Side-chain requirements for a nanobody against a Roseobacteraceae response regulator

The target, a response regulator from Roseobacteraceae (possibly a single domain of it), poses a problem of mixed chemistry. On its helices and adjoining loops, leucines, an isoleucine and a tryptophan lie among hydroxyl groups and charges. A binder must cover the nonpolar parts without depriving their polar neighbours of partners. All structures and binding effects described here come from computation, not experiment.

Target sequence: MQITSSYDLNRVFRVLVVDDNAEFRTVLTKQLEKMGGCVESAGEASSFLSKFTTSIFDYDFCIIDLQLPDLYGDKIISWLRESEDYKVCSMPILIITGFPTELAADIRLDGLTTALLSKPYEYSDLKEKVSRLLKGHKRIH

Starting nanobody: QVQLVESGGGLVQAEGSLRLSCLVSGDTSNPFEEGWYRQAPGKQREFVARIIFDVFINYADSVRGRFTISKDNSKKTLYLQMGSLQPEDTAVYYCRLLRRGSYWGQGTQVTVSS

Here is the predicted structure of the unmutated complex.
């Protein structure tokens, strides 16, 4: 029996991931699915933008790597935050990167709408960051 | 200082074509987004087409396949080629540039008669 999961944020969440490392995307997807996530992924910024702008589902948050082959990932974050659509400009974002010092200075890390996790990371740290983003988003609404 | 000036609007018969131009002056390096929006009488301004970071082009469903966005960086000009125009395309068309805030042109009127 298929049960619609589009609004049960306590049991299922939807996430869009962008990272150019296919092996890492596979590992991260399995970790997120273990937490109850429905995961879509992209290997570059153009694919992320295509999926984000044409998806028929609202994502609960995005995971963005900073180093991508076609565009530096913090530009995606800046583009999202500049949107006049509240759902888009308030999109929770987890930055996962091996180069945390390369984040643009104007990106604020508050742990509720924008958080950062350095590679390598422990599963428990990923789980904590995801949990706070999902909880913070619901509280702000 | 960034300034945007639209041109190319006018009155056209249904099924006709127009090409809108948006001349961009000032510092134009690396915008987040360059695009076209429109506002019909009594309606909210709506998205038409955009180029995002020169890596992705996005169209509203209502214009996909009929309109083409493009740009010529040497002329600092953004274009909207509009084909198969219908009366519901009647609106003021605005050019937008997103670069740490929005810059908007004054708009150009497009009127499509039946």

Numbering is sequential along each chain, not by an antibody convention. Every replacement is in the binder and is made on the running best.

(1) The first design is F32Y+F56Y+R100H. In CDR1, Phe32 rests against target Ser78 and Glu82; in CDR2, Phe56 covers target Leu49 and Ser50; in CDR3, Arg100 grazes target Glu82 and Asp106. The combination gives a predicted gain and becomes the running best. Tyr32 adds contact with Trp79, Tyr56 keeps both partners, and His100 brushes only Glu82. No one replacement can be credited from this design.

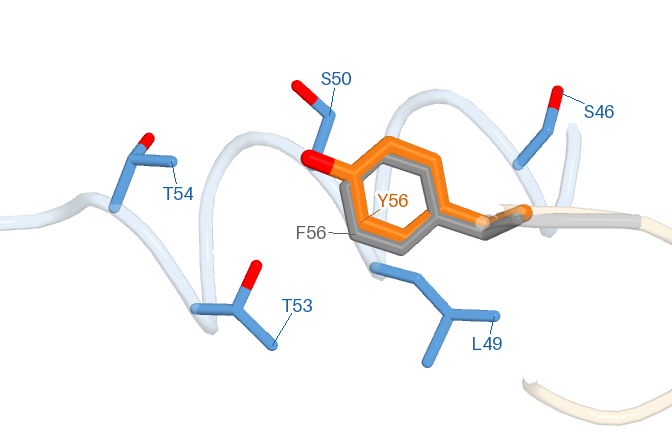
F56Y near target Leu49, Ser50 and Thr53, with the old side chain gray, the new one orange and target residues blue. These views use one predicted model apiece and draw its polar contacts as dashes; a bond that most other predictions lack is treated as absent in the text.

(2) F53Y adds a hydroxyl to a CDR2 ring that lies against target Leu71, Lys75 and Trp79. This is predicted to be severely damaging. No reliable pose emerges, so any explanation is tentative, but the hydroxyl may be forced into a nonpolar space with no hydrogen-bond partner.

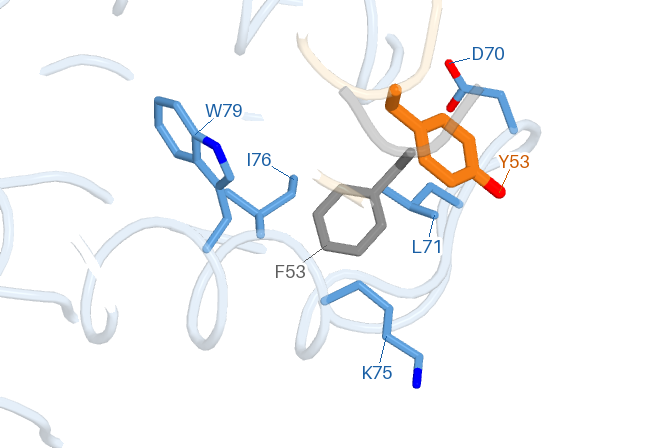
F53Y among target Leu71, Lys75 and Trp79.

(3) Y56W enlarges the ring covering target Leu49 and Ser50. A large predicted loss follows, and the binder cannot be placed with confidence. The indole is perhaps too broad for this stretch of helix.

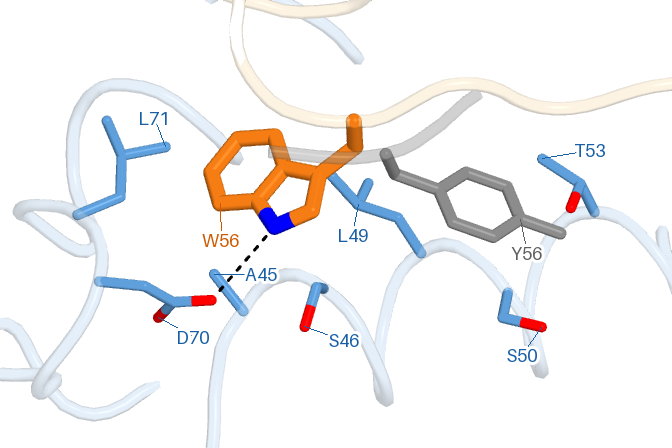
Y56W beside target Leu49 and Ser50.

(4) N58V replaces a CDR2 amide that only skims target Thr53. It is predicted to diminish binding sharply. Val58 skims the same residue, while binder Tyr32 loses contact with Trp79. These small shifts hardly explain the result, though a branched, nonpolar group may suit this peripheral position poorly.

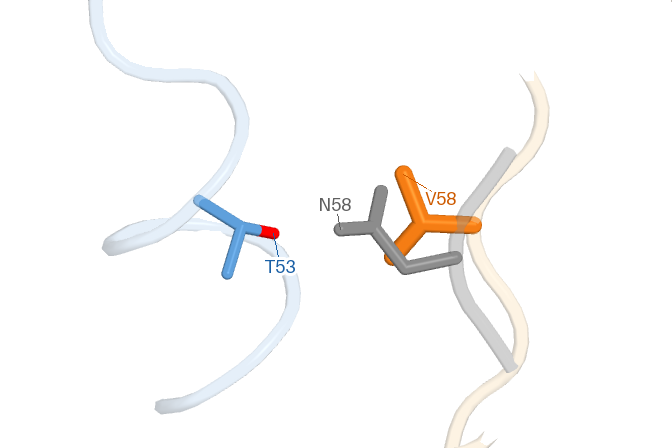
N58V near target Thr53.

(5) H100R restores the original arginine where histidine brushes target Glu82. The reversal is predicted to be tolerated, with no appreciable change, and His100 stays. Arg100 makes equally faint contact, suggesting that the first design's gain owes more to one or both tyrosines.

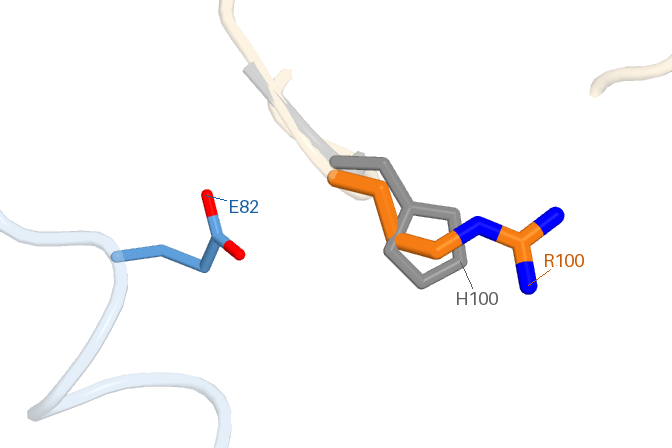
H100R near target Glu82.

(6) Y56S exchanges the ring over target Leu49 and Ser50 for a small alcohol. The outcome is a predicted loss. Ser56 reaches Leu49 but not Ser50, although binder Asn58 now meets and hydrogen-bonds to Thr53. That bond apparently cannot repay the missing aromatic surface.

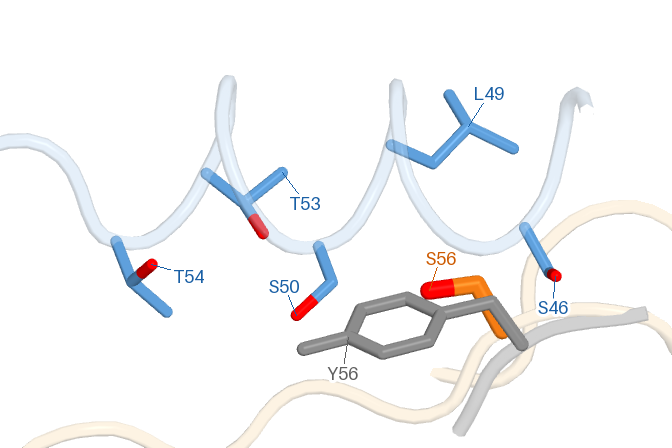
Y56S beside target Leu49, Ser50 and Thr53.

(7) R50G removes a CDR2 side chain in marginal contact with target Thr53 and Trp79. It is predicted to be damaging. Gly50 has no lasting target contact; binder Tyr56 and Asn58 settle against Thr53, the former with a hydrogen bond, while Tyr32 leaves Trp79. Arginine may support the surrounding arrangement, or glycine may make the backbone too flexible.

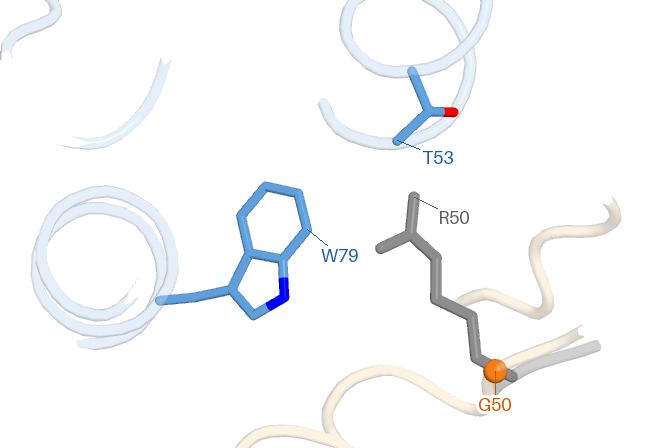
R50G near target Thr53 and Trp79.

(8) V55A trims a CDR2 residue that leans on target Asp70. The predicted loss is large, and the model finds no dependable pose. Valine's two methyl groups may be needed to fill the interface or shape the loop.

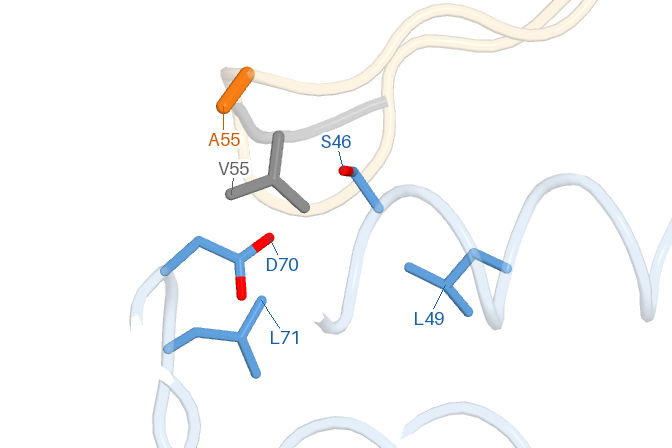
V55A near target Asp70 and Leu71.

(9) N58D places a charge on the residue skimming target Thr53. It is predicted to be advantageous and joins the running best. Asp58 still makes little contact, but binder Glu33 now nestles against Trp79. The contacts offer no direct explanation; since aspartate keeps asparagine's shape and polarity, as valine does not, it may help indirectly by positioning the loop.

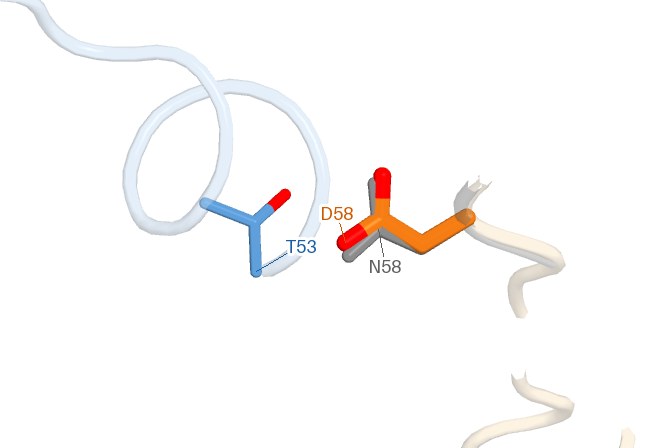
N58D near target Thr53.

(10) F53W puts a larger ring against target Leu71, Lys75 and Trp79. Binding is predicted to diminish. Trp53 retains Leu71 and Lys75 and hydrogen-bonds to the Lys75 backbone, yet both it and binder Glu33 lose their packing against Trp79. The extra bulk probably disturbs the fit around that tryptophan.

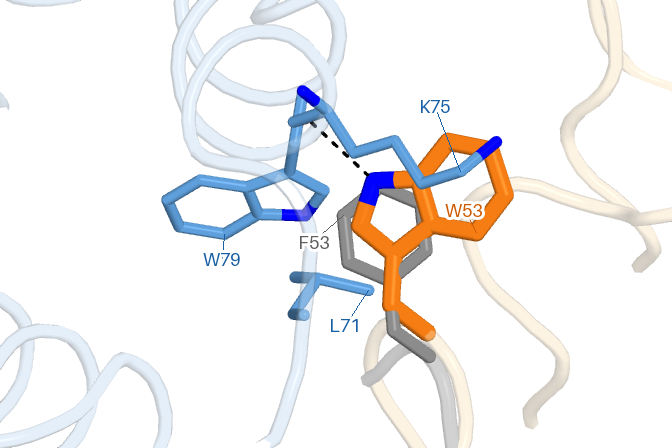
F53W among target Leu71, Lys75 and Trp79.

(11) L98V shortens a CDR3 side chain resting on target Glu82. A predicted loss results. Val98 still meets Glu82 and binder Arg96 gains a salt bridge to Glu84, but binder Glu33 no longer lies against Trp79. Leucine's reach may help keep the neighbouring residues seated.

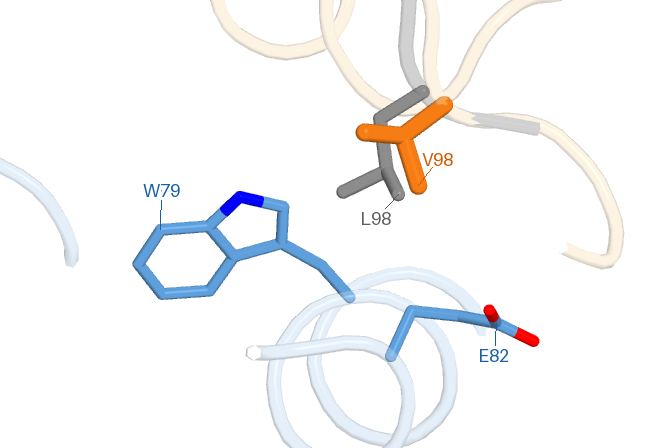
L98V near target Trp79 and Glu82.

(12) F53L substitutes an aliphatic chain for the ring facing target Leu71, Lys75 and Trp79. It is predicted to boost binding and is carried forward. Leu53 keeps all three partners and adds Ile76, while binder Val55 gains contact with Leu71. A smaller, branched hydrophobe seems to enter this recess better than a flat ring.

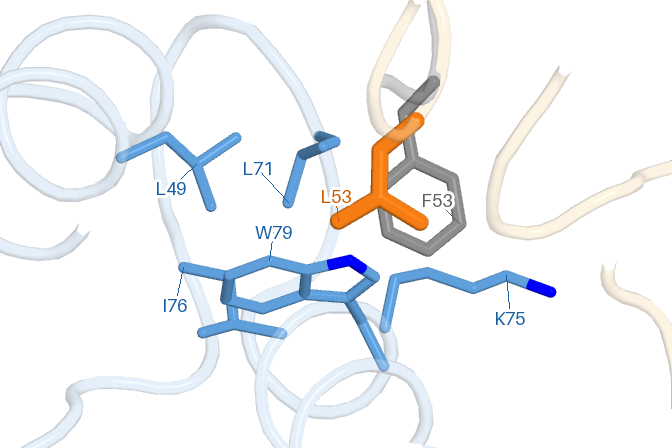
F53L among target Leu71, Lys75, Ile76 and Trp79.

(13) L53K introduces a positive charge where leucine meets target Leu71, Lys75, Ile76 and Trp79. The prediction is a heavy loss, without a trustworthy pose. Burying an ammonium group among hydrophobes, close to Lys75, is plausibly too costly.

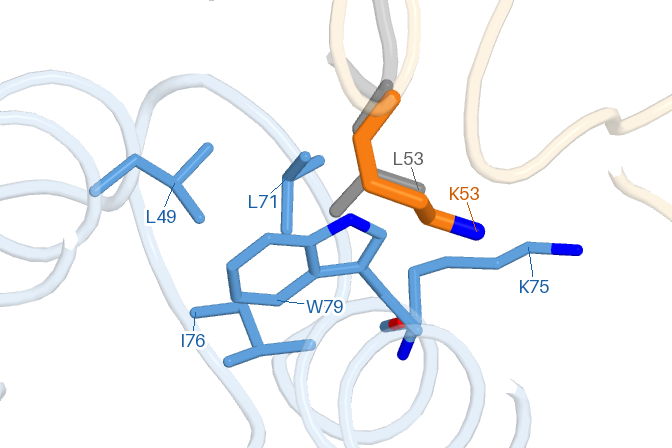
L53K, laid onto the earlier design's pose, among target Leu71, Lys75, Ile76 and Trp79.

(14) H100R is tried again, now that the backbone of His100 hydrogen-bonds to target Glu82. Predicted binding is essentially unchanged, and histidine remains. Arg100 makes the same bond, and a main-chain interaction should depend little on the side chain.

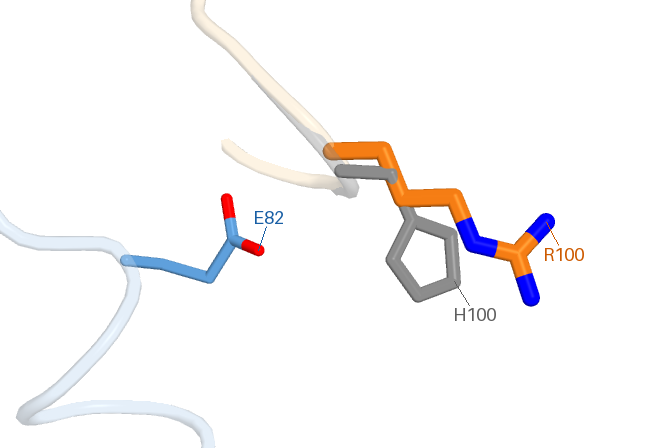
H100R beside target Glu82.

(15) Y32F removes the hydroxyl from the ring lying across target Ser78, Trp79 and Glu82. This is predicted to be tolerated, with no clear advantage, so Tyr32 stays. Phe32 keeps all three contacts, implying that the hydroxyl contributes little. F56Y thus becomes the likeliest source of the first gain, although no design isolates it.

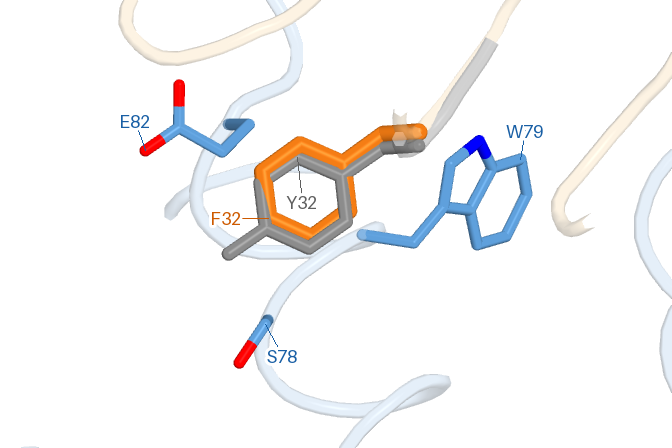
Y32F against target Ser78, Trp79 and Glu82.

(16) L53Y brings a phenol to the position enclosed by target Leu71, Lys75, Ile76 and Trp79. It is predicted to be highly damaging, and the placement of the binder is uncertain. As in design 2, length combined with a polar tip probably conflicts with the recess.

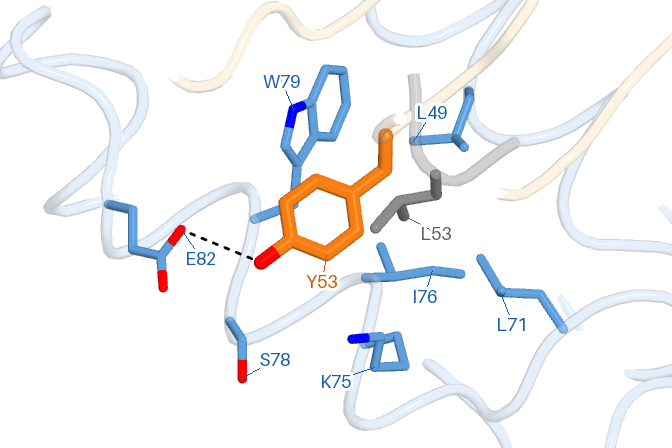
L53Y among target Leu71, Lys75, Ile76 and Trp79.

The overall best is design 12, carrying F32Y+F53L+F56Y+N58D+R100H. It shows a large predicted gain over the start, and its interface is modelled with confidence.

Final nanobody: QVQLVESGGGLVQAEGSLRLSCLVSGDTSNPYEEGWYRQAPGKQREFVARIILDVYIDYADSVRGRFTISKDNSKKTLYLQMGSLQPEDTAVYYCRLLRHGSYWGQGTQVTVSS

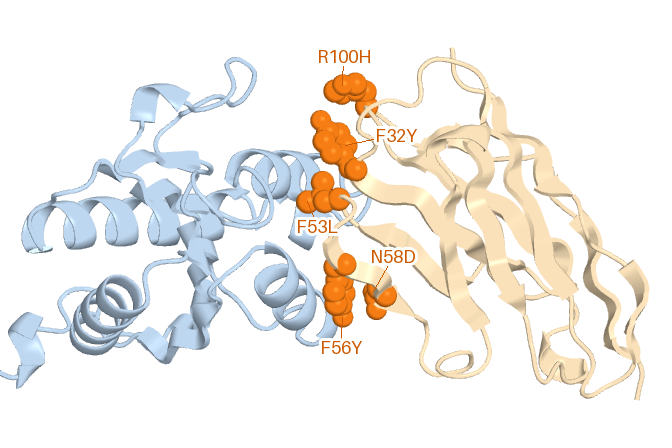
The final complex, with the target pale blue, the binder pale orange and side chains that differ from the start as orange spheres.

The predictions favor a binder organised around target Trp79, which is met by binder Tyr32, Ile52 and Leu53 and hydrogen-bonded by Glu33. Position 53 does best with a compact aliphatic chain reaching target Leu71 and Ile76. Position 32 accepts tyrosine or phenylalanine, while position 56 favors a single aromatic ring over target Leu49 and Ser50. Valine is preferred to alanine at 55, against target Ser46, Asp70 and Leu71, and leucine to valine at 98, against target Glu82. Despite their slight contacts, positions 50 and 58 favor arginine and aspartate, respectively.

At the acidic edge, target Glu82 takes hydrogen bonds from the backbone of binder residues 100 and 101, with histidine or arginine serving at 100, and target Glu84 pairs with binder Arg96 and Ser102. The predictions argue against tyrosine, lysine or tryptophan at 53, tryptophan or serine at 56, valine at 58 and glycine at 50. They also caution against trading close packing for a new hydrogen bond or salt bridge, since several designs gain such a bond and are still predicted to bind less well.